# Mutating a minibinder against adenylate kinase

The starting design is a 75-residue minibinder whose three helices all touch its target, adenylate kinase from Thermoproteota.

Target sequence: MRHPFKVVVVTGVPGVGKTTVIKELQGLAEKEGVKLHIVNFGSFMLDTAVKLGLVEDRDKIRTLPLRRQLELQREAAKRIVAEASKALGGDGVLIIDTHALVKTVAGYWPGLPKHVLDELKPDMIAVVEASPEEVAARQARDTTRYRVDIGGVEGVKRLMENARAASIASAIQYASTVAIVENREGEAAKAAEELLRLIKNL

Starting design: SKRPLTDADRAEFERRFAEIKRRHAALMRAGQPVTEELMLDFLRFTEEYGENYEVDFEEDEDFTDFIWDIFANYR

In silico complex, binder last:
């Protein structure tokens, strides 16, 4: 059963300019009278973890859902849908800024597992992409972070390929469309125009 | 009530966030998961700023990407 509003997941490897594309999408949707509710999945995970962790005493926090990442993701997804239902009612588009795949010390971790998809029921998964060279350059400039699979341009290409594959696998579960949205340097507004056009066809 | 984030407050935020990122990076280089101590420090850090200052974490892509890095590696 799909939600009465449209659900669009927007994902992309760190450095593709996803946040900029979403900001452009918001402005464009306002001009065209398309009602959007935009959320960041990571922010909801963090807020959920803070609320659950800070309600319990220090010793109890060690037994909370923080150690059960799937339950944390599921609870965050439930809260997102509840907020969107209040904001949109039975109309409009929920935009979820998230990651389909994250590299960890134990391999790739999916950001759209079954328990999350069961709550979101996405109509579309949009994958924002940019040139691997630009992405690699942006990642290399951040000397305060160590990203678990920093292999230069080739490592970025591999991550982007795997993230696209993960997005397709997630989309199959709910018969979501998959949109590949190219964000060329300085052209985030054009990427947002394409994304809005695709959303309007849902 | 929340107050505006002054330039001094922002500098302190960035210093504390950089320290958390360094602790995370050291664990990742060692092939180790995020510790409970690091996760709790991050949660308290974000609550302190989110409750006391006018800050929009969602506008900071580095911050939101880091949420994923720290949570995905916490076992």
């Amino acid at each position: 059963m799909r939600h009465p509003f449209k659900v669009v997941v927007v994902t992309g490897v760190p450095g593709v300019g996803k946040t900029t594309v979403i900001k452009e999408l918001q402005g464009l949707a306002e001009k065209e009278g398309v009602k959007l509710h935009i959320v960041n999945f990571g922010s909801f995970m963090l807020d959920t973890a803070v609320k659950l962790g800070l309600v319990e005493d220090r010793d109890k926090i060690r037994t909370l859902p923080l150690r059960r990442q799937l339950e944390l993701q599921r609870e965050a997804a439930k809260r997102i849908v509840a907020e969107a239902s209040k904001a949109l009612g039975g109309d409009g588009v929920l935009i979820i800024d998230t990651h389909a795949l994250v590299k960890t010390v134990a391999g790739y971790w999916p950001g759209l597992p079954k328990h999350v998809l069961d709550e979101l029921k996405p109509d579309m998964i949009a994958v924002v992409e940019a040139s691997p060279e630009e992405v690699a350059a942006r990642q290399a400039r951040d000397t305060t972070r160590y990203r678990v699979d920093i292999g230069g341009v080739e490592g970025v290409k591999r991550l982007m390929e795997n993230a696209r594959a993960a997005s397709i696998a997630s989309a199959i579960q709910y018969a979501s469309t998959v949109a590949i949205v190219e964000n060329r340097e300085g052209e985030a507004a054009k990427a947002a125009e394409e994304l809005l056009r695709l959303i309007k066809n849902l | 009530s929340k107050r505006p984030l002054t330039d001094a407050d922002r500098a302190e935020f960035e210093r504390r966030f950089a320290e958390i990122k360094r602790r995370h990076a050291a664990l990742m280089r060692a092939g180790q998961p995020v510790t409970e101590e690091l996760m709790l420090d991050f949660l308290r850090f974000t609550e302190e700023y989110g409750e006391n200052y006018e800050v929009d974490f969602e506008e900071d892509e580095d911050f939101t990407d880091f949420i994923w890095d720290i949570f995905a590696n916490y076992r």

The binder's third helix sets Trp68 among target Phe41, Met45, His99, Val102 and Trp109. Its second helix lies along target Leu46, Val50 and Leu54, and its first reaches the target loop around Tyr146. All structures and binding outcomes here are computational estimates, and none has been measured. Each design is made from, and compared with, the best so far, called the incumbent.

## D62A+A72L

What happens when D62A removes a charge and A72L adds bulk in the third helix?

Prediction: The pair is expected to hurt. Binder Ala62 loses the aspartate's salt bridge and backbone hydrogen bond to target Arg145. Leu72 adds target Thr104 to its neighbours, but binder Trp68 loses target Trp109. Either mutation could be responsible.

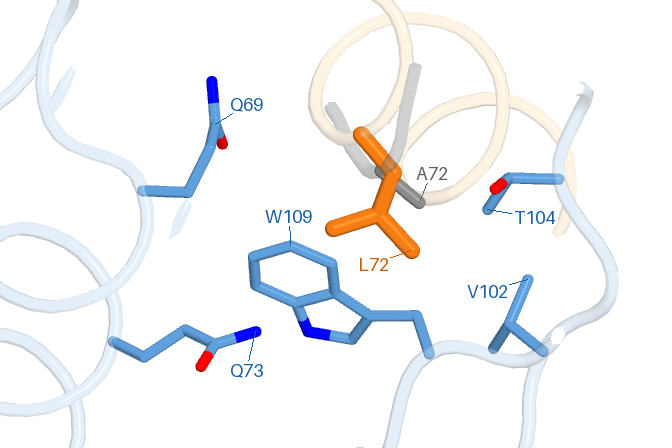
A72L is shown near target Val102, Thr104 and Trp109, with the old side chain gray, the new one orange and target residues blue. Only one of the repeated predictions is pictured each time, with dashes for its possible hydrogen bonds; some don't hold up in repeat predictions, and the text doesn't count them.

## G50M+D69E

How does the binder fare with the longer side chains of G50M+D69E?

Prediction: This design is predicted to stabilize the complex and becomes the incumbent. In the second helix, Met50 reaches target Asp47, where glycine had no lasting contact. Binder Glu69 trades a salt bridge with target Arg145 for packing against Tyr146 and Arg147, while binder His24 gains a hydrogen bond to the Tyr146 backbone. Extra reach may help at either position.

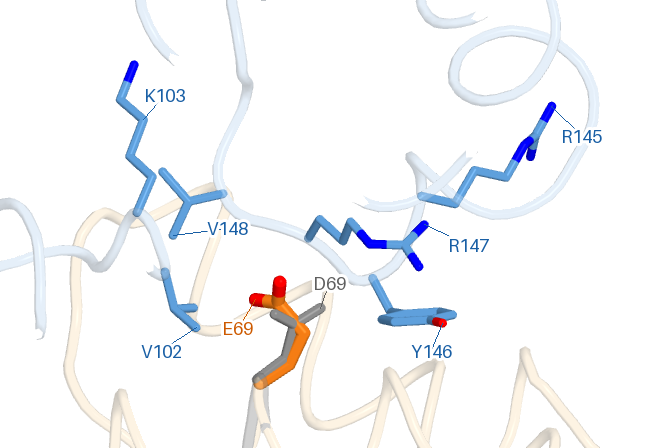
D69E appears beside target Arg145, Tyr146 and Arg147.

## E36D+F63W+W68T

What does E36D+F63W+W68T do?

Prediction: It is predicted to destabilize the complex greatly, and the binder can no longer be placed reliably. In the incumbent, Glu36 pairs with target Arg62, Phe63 rests on target Leu46, and Trp68 fills a largely hydrophobic site. Removing that big ring is a plausible cause, though it is not tested alone.

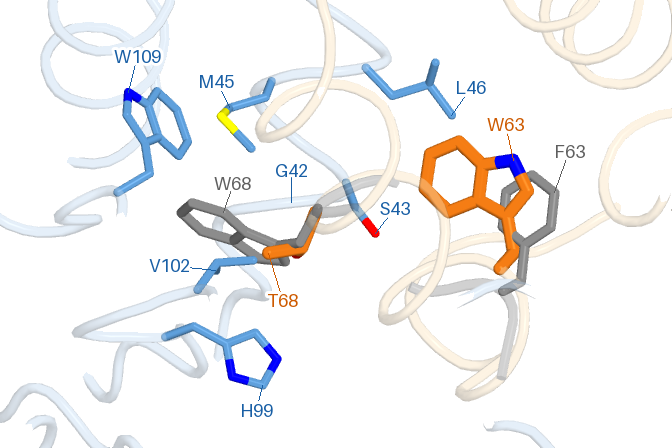
W68T and F63W are laid onto the earlier design's pose, near target Met45, Leu46, His99 and Trp109.

## E36M+T64I+Y74V

Does the interface suit the nonpolar replacements E36M+T64I+Y74V?

Prediction: Together they are expected to hurt. Binder Met36 gives up the salt bridge to target Arg62 and only grazes Arg67. Ile64 still meets target Asn40, and Val74 keeps the backbone hydrogen bond to target Gln69. The lost charge pair may matter, but contacts also shift in the binder's first helix.

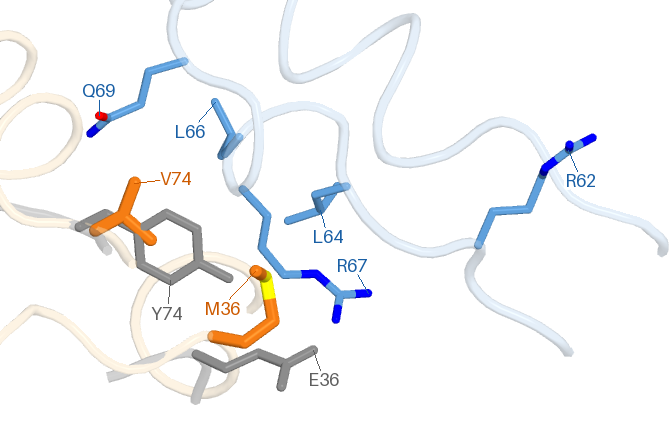
Y74V and E36M are drawn with target Arg62, Arg67 and Gln69.

## H24Y

What if H24Y alone changes the ring at this first-helix position?

Prediction: The mutation is predicted to destabilize the complex. Binder His24 hydrogen-bonds to the backbone of target Tyr146, whereas Tyr24 simply leans against that residue. In this incumbent, packing seems a poor substitute for the polar contact.

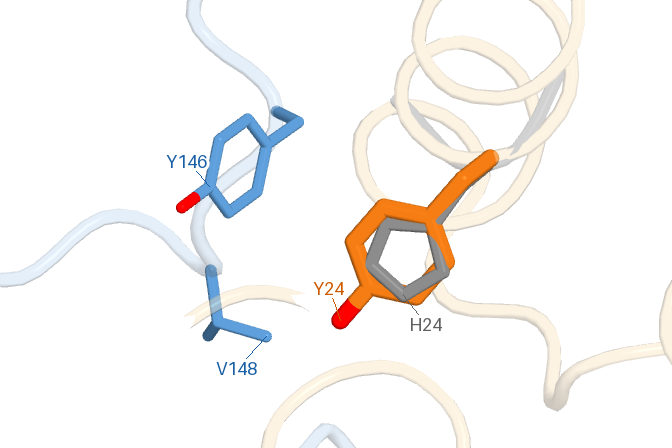
H24Y is shown next to target Tyr146 and Val148.

## L43W+E47V

How does the second helix respond to L43W+E47V?

Prediction: The design is expected to hurt badly, and no dependable binding arrangement emerges. Beforehand, binder Leu43 sits against target Leu54, and Glu47 against target Val50 and Leu54. Tryptophan may be too bulky here, and valine generally suits helices poorly, but their effects cannot be separated.

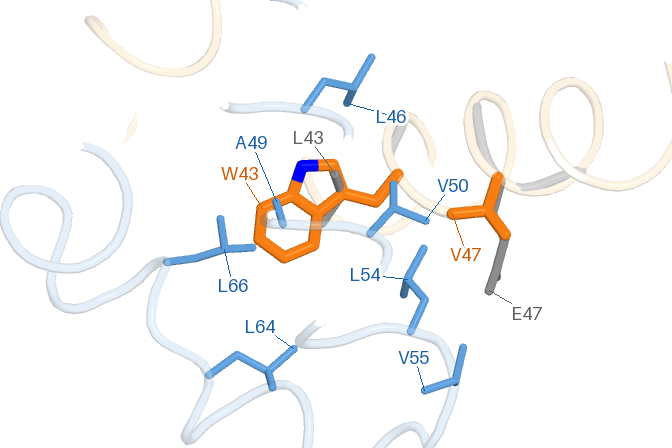
L43W and E47V are overlaid on the earlier design's pose, beside target Leu46, Val50 and Leu54.

## E47K

What follows from the charge reversal E47K?

Prediction: It is expected to help, and it joins G50M+D69E in the incumbent. Binder Lys47 keeps target Val50, exchanges Leu54 for Val55, and forms a salt bridge with Glu56. Lysine probably fits because its carbon chain covers hydrophobic surface while its positive tip reaches the acid. Binder Glu36 also gains a salt bridge to target Arg58.

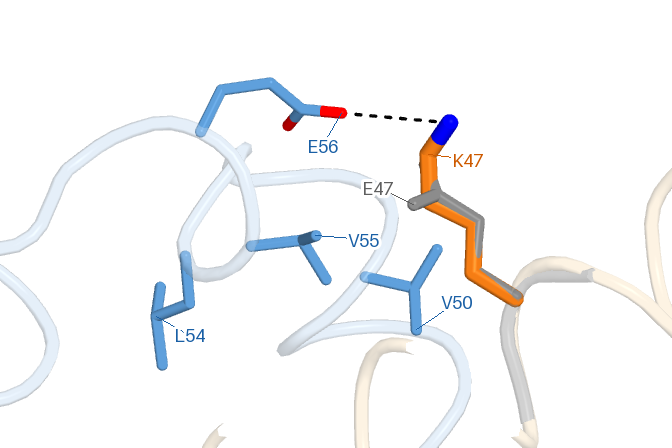
E47K appears with target Val50, Leu54, Val55 and Glu56.

## H24Y+R44S

What is the effect of H24Y+R44S?

Prediction: The combination is predicted to destabilize the complex. Binder position 24 only brushes target Tyr146, before and after. Ser44 removes a positive charge near target Arg58, which might seem useful, yet binder Glu36 loses its bridge to that arginine and Trp68 loses target Val102. These indirect losses may outweigh any relief.

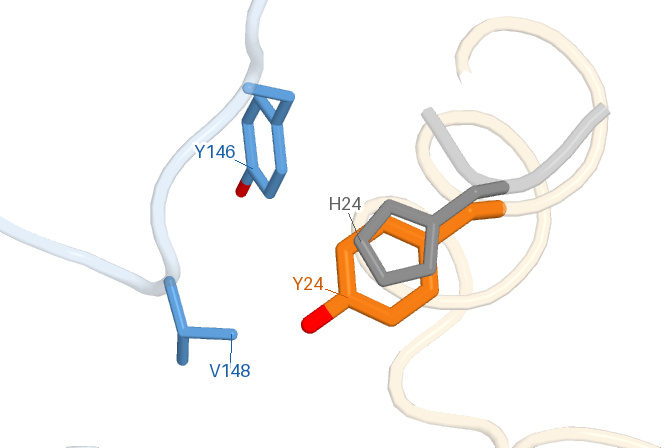
H24Y is drawn alongside target Tyr146 and Val148.

## H24Y+Q32R

And what about H24Y+Q32R, which also changes the loop after the first helix?

Prediction: Stability is expected to stay about the same, so the incumbent remains. Binder Tyr24 loses an already faint contact with target Tyr146, and Arg32 skims target Val105 as glutamine did. Such marginal contacts are consistent with little change.

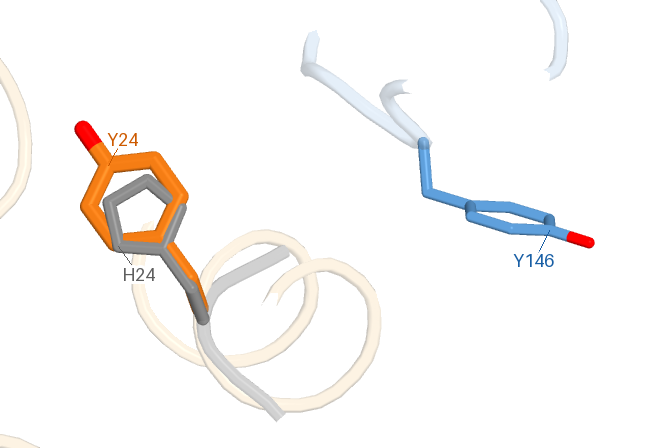
H24Y is shown with target Tyr146.

## N73I

What happens when N73I swaps an amide for a hydrocarbon in the third helix?

Prediction: This single mutation is predicted to destabilize the complex severely. Binder Asn73 lies against target Thr104 and hydrogen-bonds to the Val105 backbone. Ile73 does neither and makes only glancing contact with target Gln69, while neighbouring binder Ala72 loses target Val102. The amide likely anchors this end of the helix.

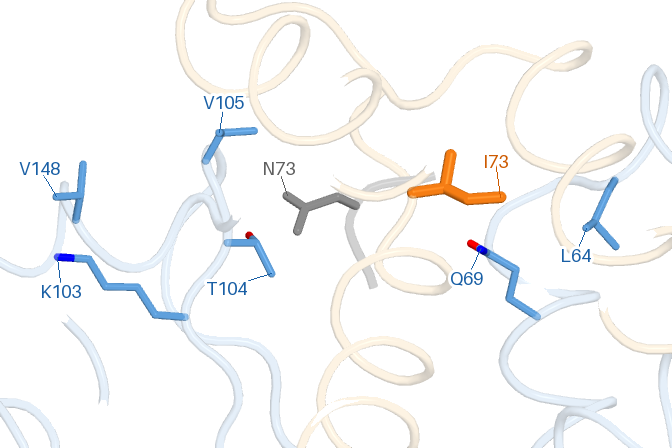
N73I appears near target Gln69, Thr104 and Val105.

## F45L+T46A+E58G

How do the smaller residues of F45L+T46A+E58G fare?

Prediction: They are predicted to stabilize the complex, and all are carried forward. Binder position 45 still has no persistent target contact, Ala46 retains target Leu46, and loop residue Gly58 loses a hydrogen bond to the backbone of target Asn40. Elsewhere, binder Met50 gains target Leu46 and Glu61 gains target Thr19, but salt bridges to target Lys23 and Arg145 disappear. The contacts do not clearly explain the gain.

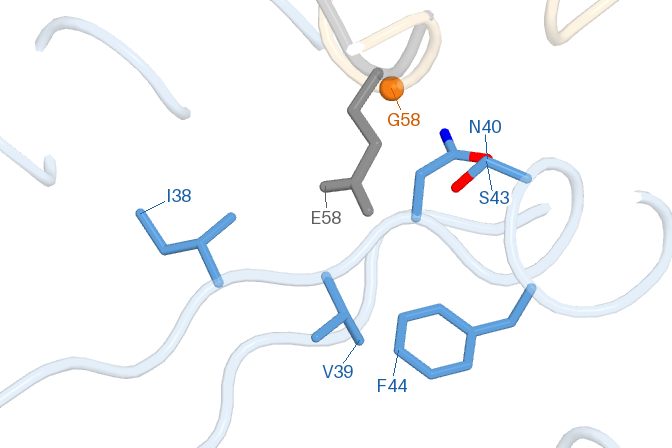
E58G is drawn beside target Val39, Asn40 and Ser43.

## R44E+F71L+Y74M

What comes of R44E+F71L+Y74M, which flips a charge and replaces two rings?

Prediction: The set is expected to hurt. Binder Glu44 settles against target Val55, but Leu71 loses target Leu46 and Leu72 while gaining Met45. Binder Met74 lacks the tyrosine's hydrogen bond to the backbone of target Ile61. The aromatic side chains may fit this surface better, though neither is tested alone.

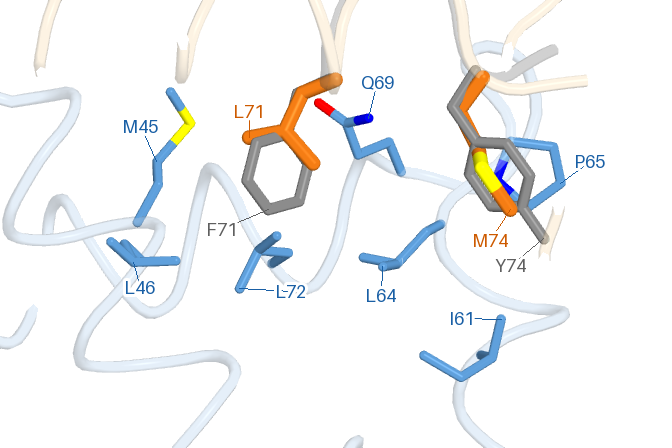
F71L and Y74M are shown among target Leu46, Ile61, Leu64 and Leu72.

## G31L+I67Y

Is there room for G31L+I67Y?

Prediction: This design is predicted to destabilize the complex sharply. Binder Leu31, in a loop, makes no sustained target contact. Tyr67 keeps target Gly42 and Leu46 and adds Met45, while the first helix loses contacts with target Tyr146 and Arg147. Crowding at position 67 or loss of the flexible glycine could be to blame.

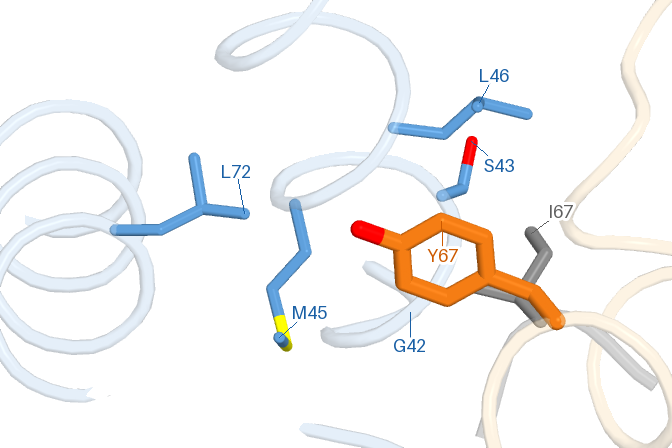
I67Y appears against target Gly42, Met45 and Leu46.

## Q32R+K47E

What does Q32R+K47E do, with glutamate back at position 47?

Prediction: It is expected to hurt. Binder Glu47 still touches target Val50 and Val55 but loses the salt bridge to Glu56, and Arg32 stays at the fringe of target Val105. Given the result for E47K alone, the charge reversal is the likelier cause.

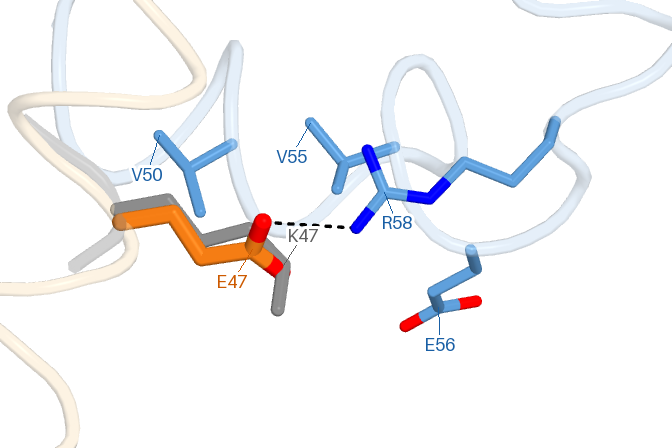
K47E is drawn with target Val50, Val55 and Glu56.

## R75Y

How does R75Y, at the binder's last residue, affect the complex?

Prediction: The change is predicted to destabilize it. Tyr75 rests on target Val105 and Ala106, where arginine made only light contact with the target. However, binder Lys21 and His24 lose their contacts with target Tyr146, and Met28 exchanges target Arg147 for Tyr146. That rearrangement may cancel the local gain.

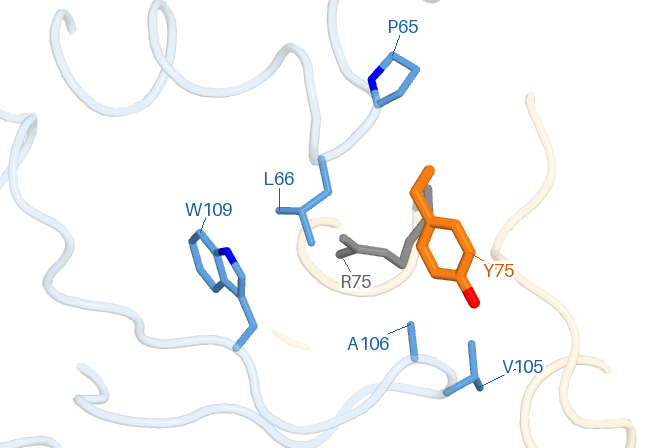
R75Y is shown near target Val105, Ala106 and Trp109.

## A18L

What if A18L extends a side chain from the first helix?

Prediction: The mutation is expected to hurt. Binder Leu18 reaches target Thr144, where alanine had no regular partner, but Lys21 and His24 again lose their hold on target Tyr146. The added bulk may shift how the helix meets this loop.

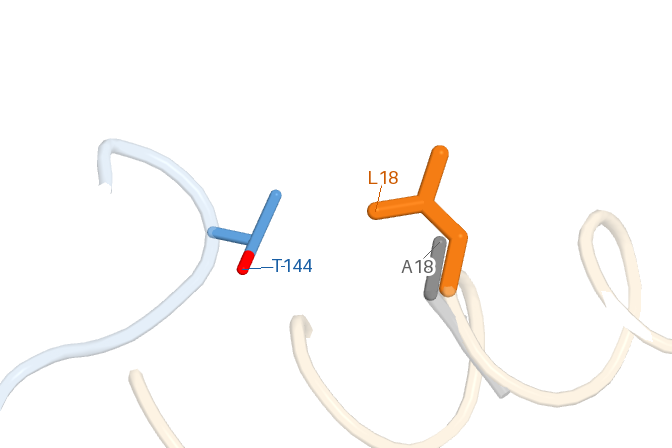
A18L appears beside target Thr144.

## Which design comes out ahead?

The best design carries F45L+T46A+E47K+G50M+E58G+D69E. It is predicted to stabilize the complex greatly relative to the start, and its interface is modelled with confidence.

Final design: SKRPLTDADRAEFERRFAEIKRRHAALMRAGQPVTEELMLDFLRLAKEYMENYEVDFGEDEDFTDFIWEIFANYR

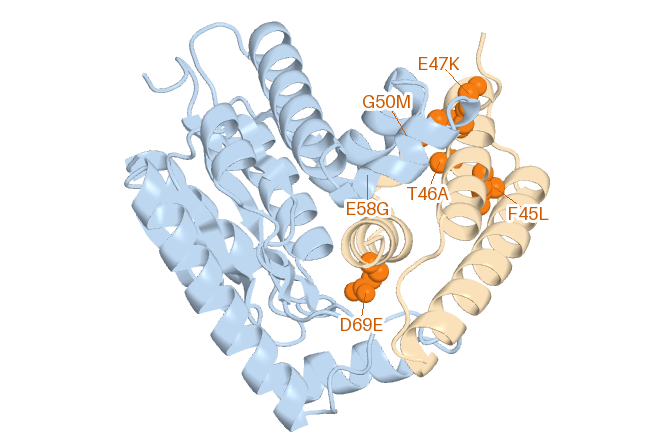
The whole final complex shows the target in pale blue and the binder in pale orange, with side chains that differ from the start as orange spheres.

## What does this target want from a binder?

The predictions favor a hydrophobic third helix with a polar anchor. Binder Trp68 sits between target Met45, Val102 and Trp109, Ile67 and Phe71 cover target Leu46, and Tyr74, just past the helix, bonds to the backbone of target Ile61. Support for keeping these comes from combined mutations. The case for Asn73, whose amide meets the backbone of target Val105, rests on a single mutation.

On the second helix, they favor a long, positive side chain at position 47, facing target Glu56. Less directly, they support an acid at 36 for target Arg58 and Arg62, leucine at 43, and Met50 together with Glu69 in the third helix. On the first helix, they lean toward Lys21 and His24 against target Tyr146.

The predictions argue against replacing Asn73 with isoleucine, putting an acid at 47 and, probably, shrinking the aromatic core or enlarging positions 43 and 67. The mutations at 18 and 75 add a caution: a new local contact can come with a less stable predicted complex.